Engineer: The target is a cupin type-2 domain-containing protein from Halobacteria, with this sequence: MSAYKQVNYNEIEPVSGAMHALGDSLDSKQVGVSVVRCDPGWRNMPHDHAENDHEEIYILIDGEATVVIDDDEITMESGDAVWIEPSATRQIRNSDTESAFVLVSAPASRCVAASCEGDDDFWSIEGFVG

The starting design is a 63-residue minibinder: RYLDPDDPEDYELWRRIVRLFQRWRWRGDEEAYREFLRYLEELKRRFPDWTEKDDRDFFYALI

Predicted complex (target, then binder):
């Protein structure tokens, strides 16, 4: 049994014509990661994650796109990241040029170890100020 | 290629099917699974070239 698994997302058959889901290949337990290579005009199915209560972050790493969250259209350019509440309906609507996203998801429950308990800013830079 | 999310009737059908699939996938709701199968059969009648790859492309992208 190895301590790690490795995959190149280009070796993964995409779903919805664009999305390379890394979780199954890496056998990740709680962290979902997908690489999405969006052709011009690509859009996916509107959906939410209320049933599994996963939070999600979309990071646009190349190009530009619109993300529709509930009824809000959010214009993103390369480098932008958006956090999406599990119950919000989300959809990517790519522009007329190619773009690429990294999607990261995990259960919305906070760490329950004693070291994490009681600190709402655990992941903030203020939580790490020396 | 499938239901058009910009068509209101298709959008409503799309949302219903996706919710049933997710309730089965994430909560083990067997009644939702049976209802999902009924809608999937309707999709296959509406889109007769629907395949196992289309199942993956349409439904499992939401995992």
């Amino acid at each position: 049994m190895s301590a790690y698994k490795q995959v190149n997302y280009n070796e993964i058959e995409p779903v919805s014509g664009a999305m390379h889901a890394l979780g199954d290949s890496l056998d990740s337990k709680q962290v979902g990661v997908s690489v999405v290579r969006c052709d011009p005009g690509w859009r996916n199915m509107p959906h939410d994650h209320a049933e599994n209560d996963h939070e999600e972050i979309y990071i646009l790493i190349d190009g530009e796109a619109t993300v529709v969250i509930d009824d809000d259209e959010i214009t993103m350019e390369s480098g932008d990241a958006v956090w999406i509440e599990p119950s919000a309906t989300r959809q990517i609507r790519n522009s007329d040029t190619e773009s690429a996203f990294v999607l990261v998801s995990a259960p919305a429950s906070r760490c329950v170890a004693a070291s994490c308990e009681g600190d709402d800013d655990f992941w903030s830079i203020e939580g790490f100020v020396g | 290629r499938y239901l058009d999310p910009d068509d209101p009737e298709d959008y409503e059908l799309w949302r219903r099917i996706v919710r049933l699939f997710q309730r089965w996938r994430w909560r083990g709701d067997e009644e939702a699974y049976r209802e999902f199968l009924r809608y999937l059969e309707e999709l296959k009648r509406r889109f007769p070239d629907w395949t196992e790859k289309d199942d993956r492309d349409f439904f499992y992208a939401l995992i």

Where is the site?

Analyst: Mostly on the target's loops, around residues 13–17, 43–52 and 109–113, with neighbouring strands and helices. Every structure and binding outcome here is computed rather than measured. Each mutant is built on and compared with the working design, the best so far. Initially that is the starting binder, which has no reliable placement on the target.

Engineer: With glutamine in place of Leu62, in the binder's tail, does it attach better?

Analyst: No, it is predicted to attach about as before. Neither version settles into a trustworthy pose, so there are no contacts to compare. The starting design stays.

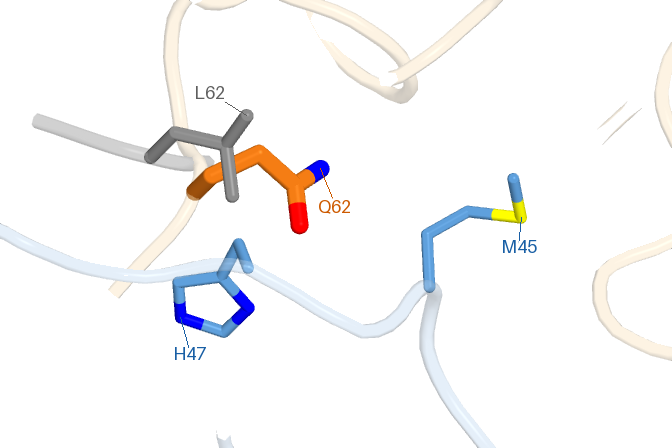
Glutamine (orange) in place of binder Leu62 (gray), with target Met45 and His47 in blue. Here and below, any dashes link polar atoms that lie close in one sampled model; a bond that most other predictions lack is treated as absent in the text.

Engineer: Does tyrosine in place of Arg27, in the binder's first helix, reduce its hold?

Analyst: Yes, the predicted hold is reduced. A positive charge gives way to an aromatic ring, but without a dependable pose the cause is unclear.

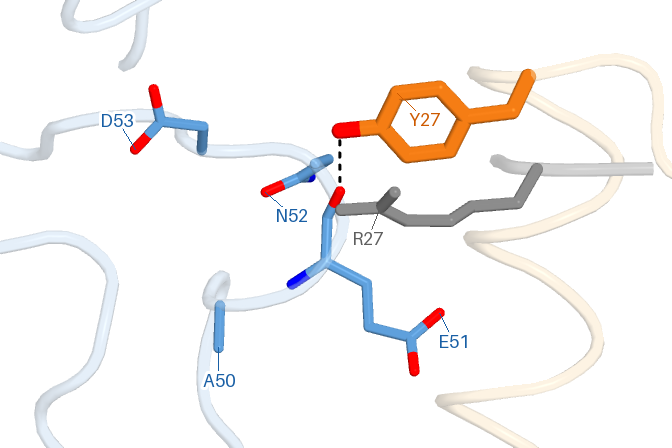
Tyrosine in place of binder Arg27, with target Ala50, Glu51, Asn52 and Asp53.

Engineer: What is your verdict on glutamate in place of both Asp6, in the opening loop, and Arg19, in the first helix?

Analyst: A hindrance to predicted binding. The binder becomes more negative, but its placement remains uncertain and neither mutation can be singled out.

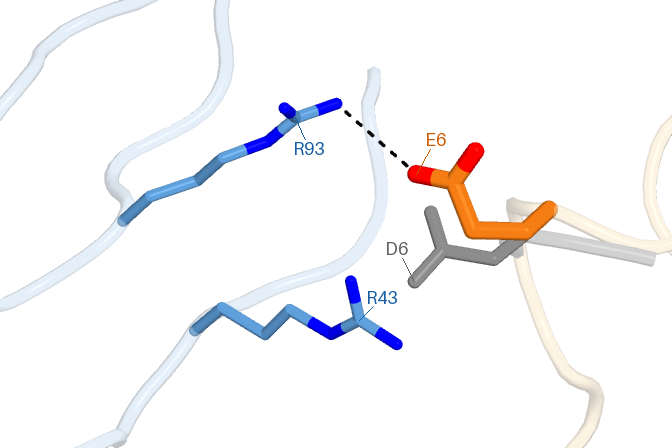
Glutamate in place of binder Asp6, with target Arg43 and Arg93.

Engineer: Does the binder attach better with glutamate in place of Arg23, also in the first helix?

Analyst: No, it is predicted to attach less well. This reverses a charge, though again there is no reliable interface to explain the loss.

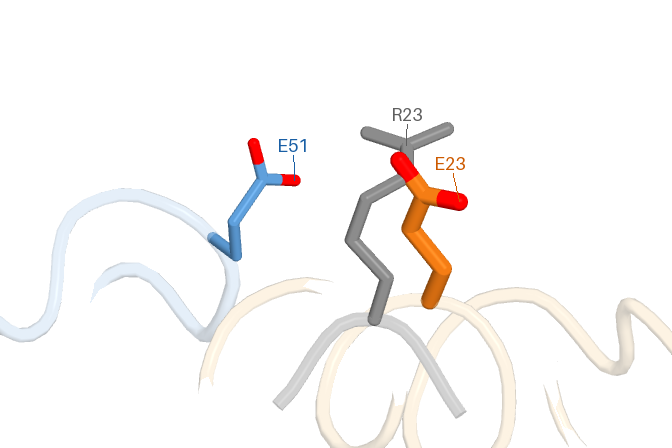
Glutamate in place of binder Arg23, with target Glu51.

Engineer: Does tyrosine in place of Val18, in the first helix, together with glutamine in place of Leu62, weaken the hold?

Analyst: No, the predicted hold becomes far firmer, and this mutant becomes the working design. A credible pose appears, with both new side chains against target His47. Binder Tyr18 also hydrogen-bonds to the backbone of target Asp48. Since glutamine alone changes little, the tyrosine's longer reach and hydroxyl probably matter, though it may need the glutamine alongside it.

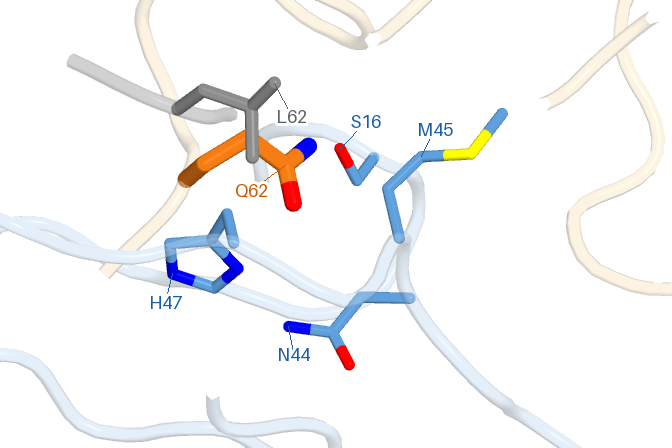
Glutamine in place of binder Leu62, with target Ser16, Asn44, Met45 and His47.

Engineer: Is methionine in place of Trp14 with histidine in place of Arg27, both in the first helix, a help or a hindrance?

Analyst: A hindrance, as modelled. Tryptophan lies against target Met45 and His47, whereas methionine reaches only Met45. Histidine touches and hydrogen-bonds to target Glu51 but lacks arginine's salt bridge to it. Either loss could matter, and the pose also shifts.

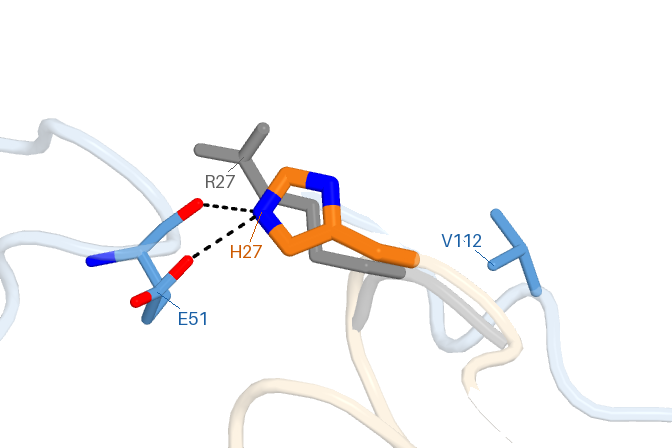
Histidine in place of binder Arg27, with target Glu51 and Val112 and the old binder laid onto the new pose.

Engineer: Does arginine in place of Trp26, in that same helix, improve attachment?

Analyst: No, predicted attachment is about the same, so tryptophan stays. Both residues touch target Glu51 and Asn52. Arginine trades target His54 for Ser109 and forms a salt bridge with Glu126, but the binder shifts and its Arg56 and Asp57 leave target Val15. The gains and losses may cancel.

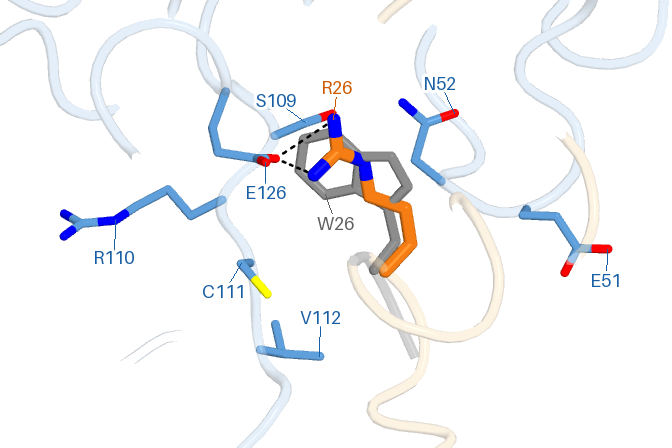
Arginine in place of binder Trp26, with target Glu51, Asn52, Ser109 and Glu126 and the old binder laid onto the new pose.

Engineer: Does tyrosine in place of Arg27, plus glutamine in place of Arg56 in the third helix, reduce the hold?

Analyst: Yes, the computed hold is reduced. Glutamine keeps the contact with target Val15. Tyrosine touches target Glu51 and hydrogen-bonds to its backbone, but the salt bridge goes, as does binder Trp26's contact with that glutamate. The lost charge pair is a plausible cause, though this mutant doesn't isolate it.

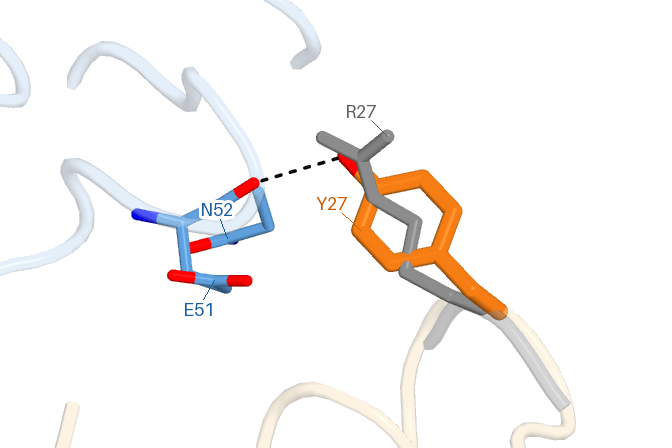
Tyrosine in place of binder Arg27, with target Glu51 and Asn52 and the old binder laid onto the new pose.

Engineer: How do you judge isoleucine in place of Tyr18 with leucine in place of Trp26?

Analyst: A hindrance to predicted binding. Isoleucine makes no lasting contact, giving up target His47 and Asp48. Leucine keeps target Asn52 but loses Glu51 and His54, and the pose moves. The smaller aliphatic side chains seem unable to span what the rings cover, though their effects can't be separated.

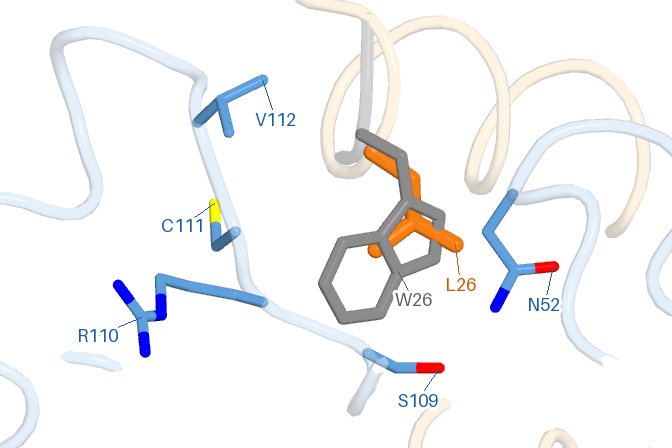
Leucine in place of binder Trp26, with target Asn52, Ser109 and Arg110 and the old binder laid onto the new pose.

Engineer: With valine in place of Tyr11, in the first helix, and phenylalanine in place of Gln62, does the binder attach better?

Analyst: No, it is expected to attach less well. Valine still touches target Pro46 but has no hydroxyl to bond to its backbone. Phenylalanine rests against target His47 as glutamine does, while neighbouring binder Ile63 loses target Met19. Either mutation could be responsible.

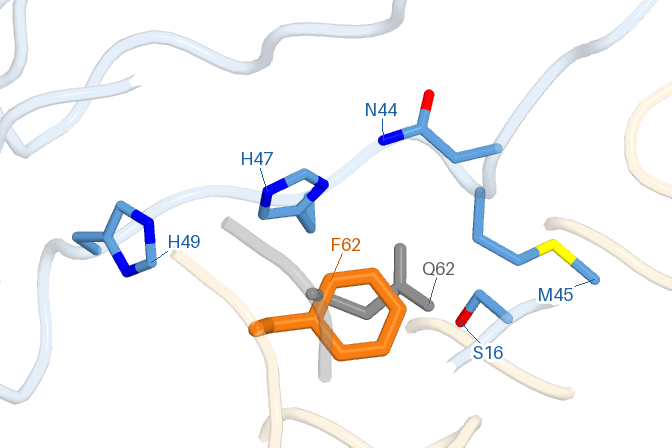
Phenylalanine in place of binder Gln62, with target Asn44, Met45, His47 and His49.

Engineer: Does phenylalanine in place of Tyr11, with glutamate in place of Asp57 in the third helix, loosen the hold?

Analyst: Yes, the predicted hold falls sharply, and the pose is no longer reliable. In the working design, Tyr11 hydrogen-bonds to the backbone of target Pro46, while Asp57 touches target Val15 and hydrogen-bonds with Ser16. Removing a hydroxyl and adding a methylene are small changes, but either might disrupt such geometry-sensitive bonds.

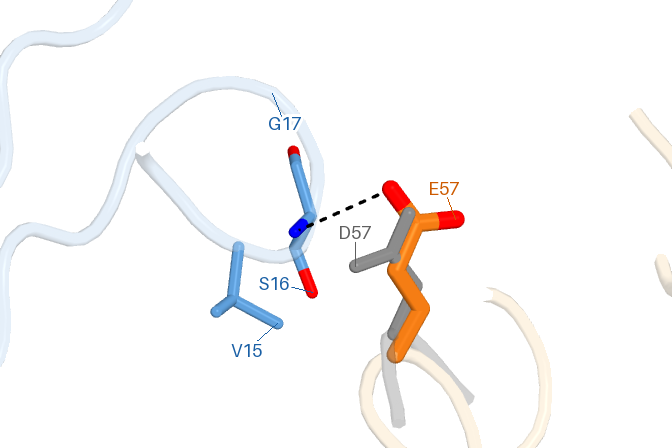
Glutamate in place of binder Asp57, with target Val15, Ser16 and Gly17.

Engineer: Is glycine in place of Ile63, the binder's C-terminal residue, a help, a hindrance or neither?

Analyst: A help, by the predictions, and it joins the working design. Isoleucine lies against target Met19 and Leu103. Glycine instead uses its backbone to hydrogen-bond with target His47, His49 and Tyr58. The pose shifts, and binder Gln62 gains hydrogen bonds with target Asn44 and Met45. Shedding the side chain probably lets the chain end fit among these polar groups. That apparently outweighs binder Tyr18 losing its bond to target Asp48, and binder Arg56 and Asp57 leaving target Val15.

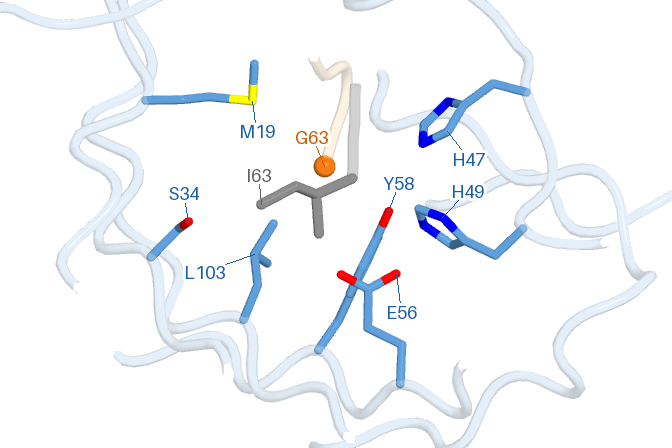
Glycine in place of binder Ile63, with target Met19, His47, His49, Tyr58 and Leu103.

Engineer: Does histidine in place of Asp6, with leucine in place of Phe58 in the third helix, improve attachment?

Analyst: No, modelled attachment is weaker. Histidine touches and hydrogen-bonds to target Arg43, but aspartate's salt bridge to it is gone. Leucine only grazes target Met45, where phenylalanine sits snugly. The cost could come from lost charge pairing, thinner hydrophobic contact or both.

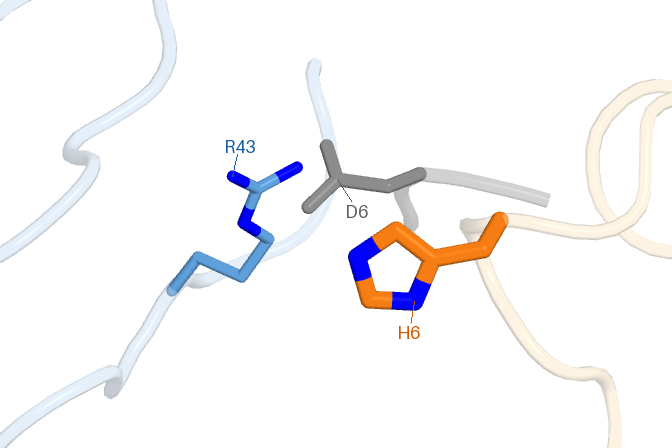
Histidine in place of binder Asp6, with target Arg43.

Engineer: Does glycine in place of Ala61, in the tail, reduce the hold?

Analyst: Yes, the predicted hold is reduced. Alanine just brushes target Val15 and Met19, while glycine makes a backbone hydrogen bond to target Ser16. Other bonds appear too, but binder Gly63 loses its bond to target Tyr58. Extra flexibility here may unsettle the chain end.

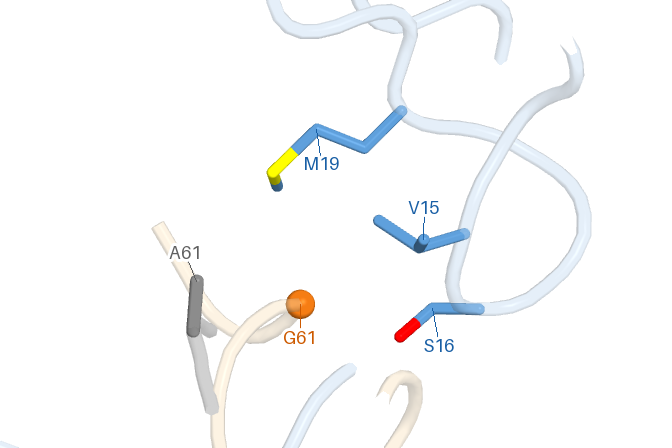
Glycine in place of binder Ala61, with target Val15, Ser16 and Met19.

Engineer: What is your verdict on arginine in place of Tyr11?

Analyst: A large hindrance to predicted binding. Arginine still touches target Pro46, but loses the hydrogen bond to its backbone and brings a positive charge near target Arg93. Repulsion probably adds to the cost of the missing bond. The mutants carrying valine or phenylalanine here also fit a preference for tyrosine.

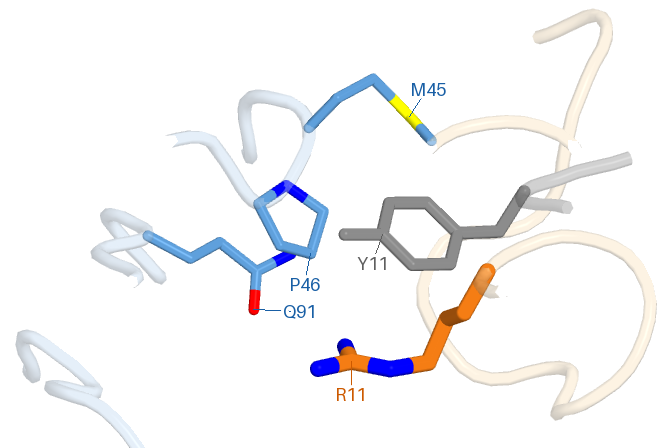
Arginine in place of binder Tyr11, with target Met45, Pro46 and Gln91.

Engineer: With isoleucine in place of Pro5, in the opening loop, and tyrosine in place of Trp26, does the binder attach better?

Analyst: Yes, it is predicted to attach better, and both enter the working design. Proline touches only target Met45, whereas isoleucine also reaches Arg43 and Pro46. Tyrosine keeps target Asn52 and exchanges Glu51 and His54 for Ser109 and Arg110. Binder Arg27 gains hydrogen bonds to the backbone of target Ala50 and Glu51, although binder Asp57 loses one to target Ser16. Broader hydrophobic coverage may contribute, but neither mutation can take the credit alone.

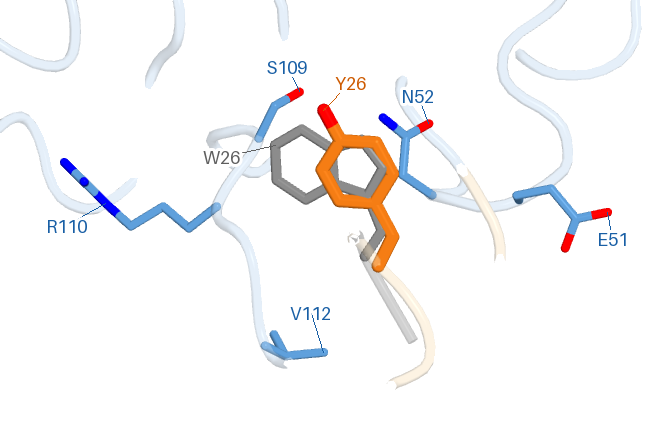
Tyrosine in place of binder Trp26, with target Glu51, Asn52, Ser109 and Arg110 and the old binder laid onto the new pose.

Engineer: Does alanine in place of Leu37, in the second helix, weaken the hold?

Analyst: Yes, the computed hold is far weaker. Neither residue keeps contact with the target, so the effect looks indirect. Binder Tyr11, Trp24 and Arg25 lose contact with target Met45, Ala113 and Cys111, respectively. Leucine may brace the binder's helices so that those residues stay in position.

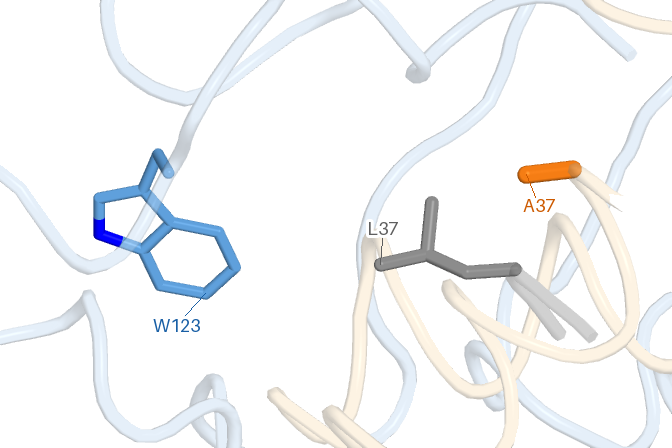
Alanine in place of binder Leu37, with target Trp123.

Engineer: On this working design, is tyrosine in place of Arg27 a help, a hindrance or neither?

Analyst: A hindrance, as predicted. Tyrosine still touches target Glu51 and bonds to its backbone, but loses the salt bridge and the bond to target Ala50. Binder Arg19 also stops resting against that glutamate. Every mutant replacing Arg27 fares worse, which suggests that its positive charge suits this acidic spot.

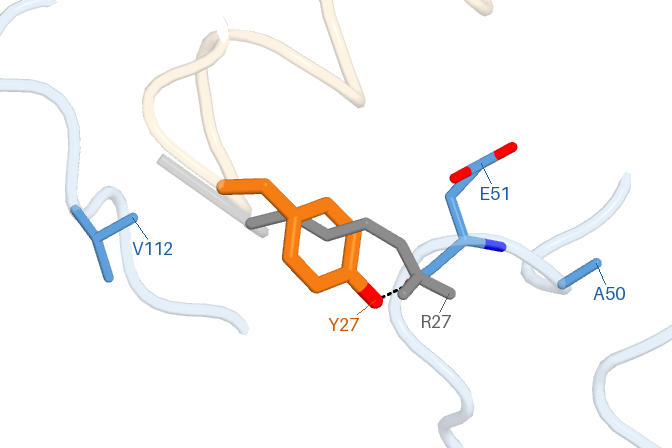
Tyrosine in place of binder Arg27, with target Ala50, Glu51 and Val112.

Engineer: Which design is best overall?

Analyst: The one with isoleucine in place of Pro5, tyrosine in place of both Val18 and Trp26, glutamine in place of Leu62 and glycine in place of Ile63. It has a confidently modelled interface and is predicted to bind far better than the start. Its sequence is: RYLDIDDPEDYELWRRIYRLFQRWRYRGDEEAYREFLRYLEELKRRFPDWTEKDDRDFFYAQG

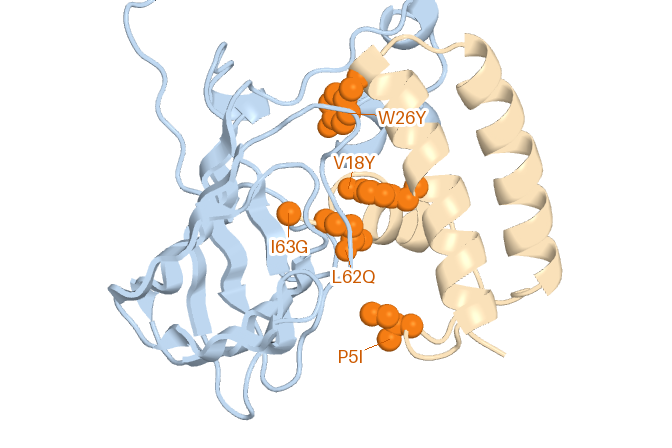
The whole final complex, with the target pale blue, the binder pale orange and side chains that differ from the start as orange spheres.

Engineer: So what does this target want from a binder?

Analyst: The predictions favor hydrophobic and aromatic cover over target Met45, Pro46 and His47, supplied by binder Ile5, Tyr11, Trp14, Tyr18 and Phe58, with Tyr11 also bonding to the target backbone. They favor complementary charges on either side: binder Asp6 against target Arg43, and binder Arg19, Arg23 and Arg27 around target Glu51. In the binder's tail, they favor a polar Gln62 and a terminal glycine whose backbone can reach target His47, His49 and Tyr58. Binder position 26 seems to accept several large side chains. Some of these preferences rest on paired mutations and are less certain.

The predictions argue against a positive charge at binder position 11, losing the arginine at 27, glycine at 61, and shrinking Leu37, which appears to support the interface without being part of it.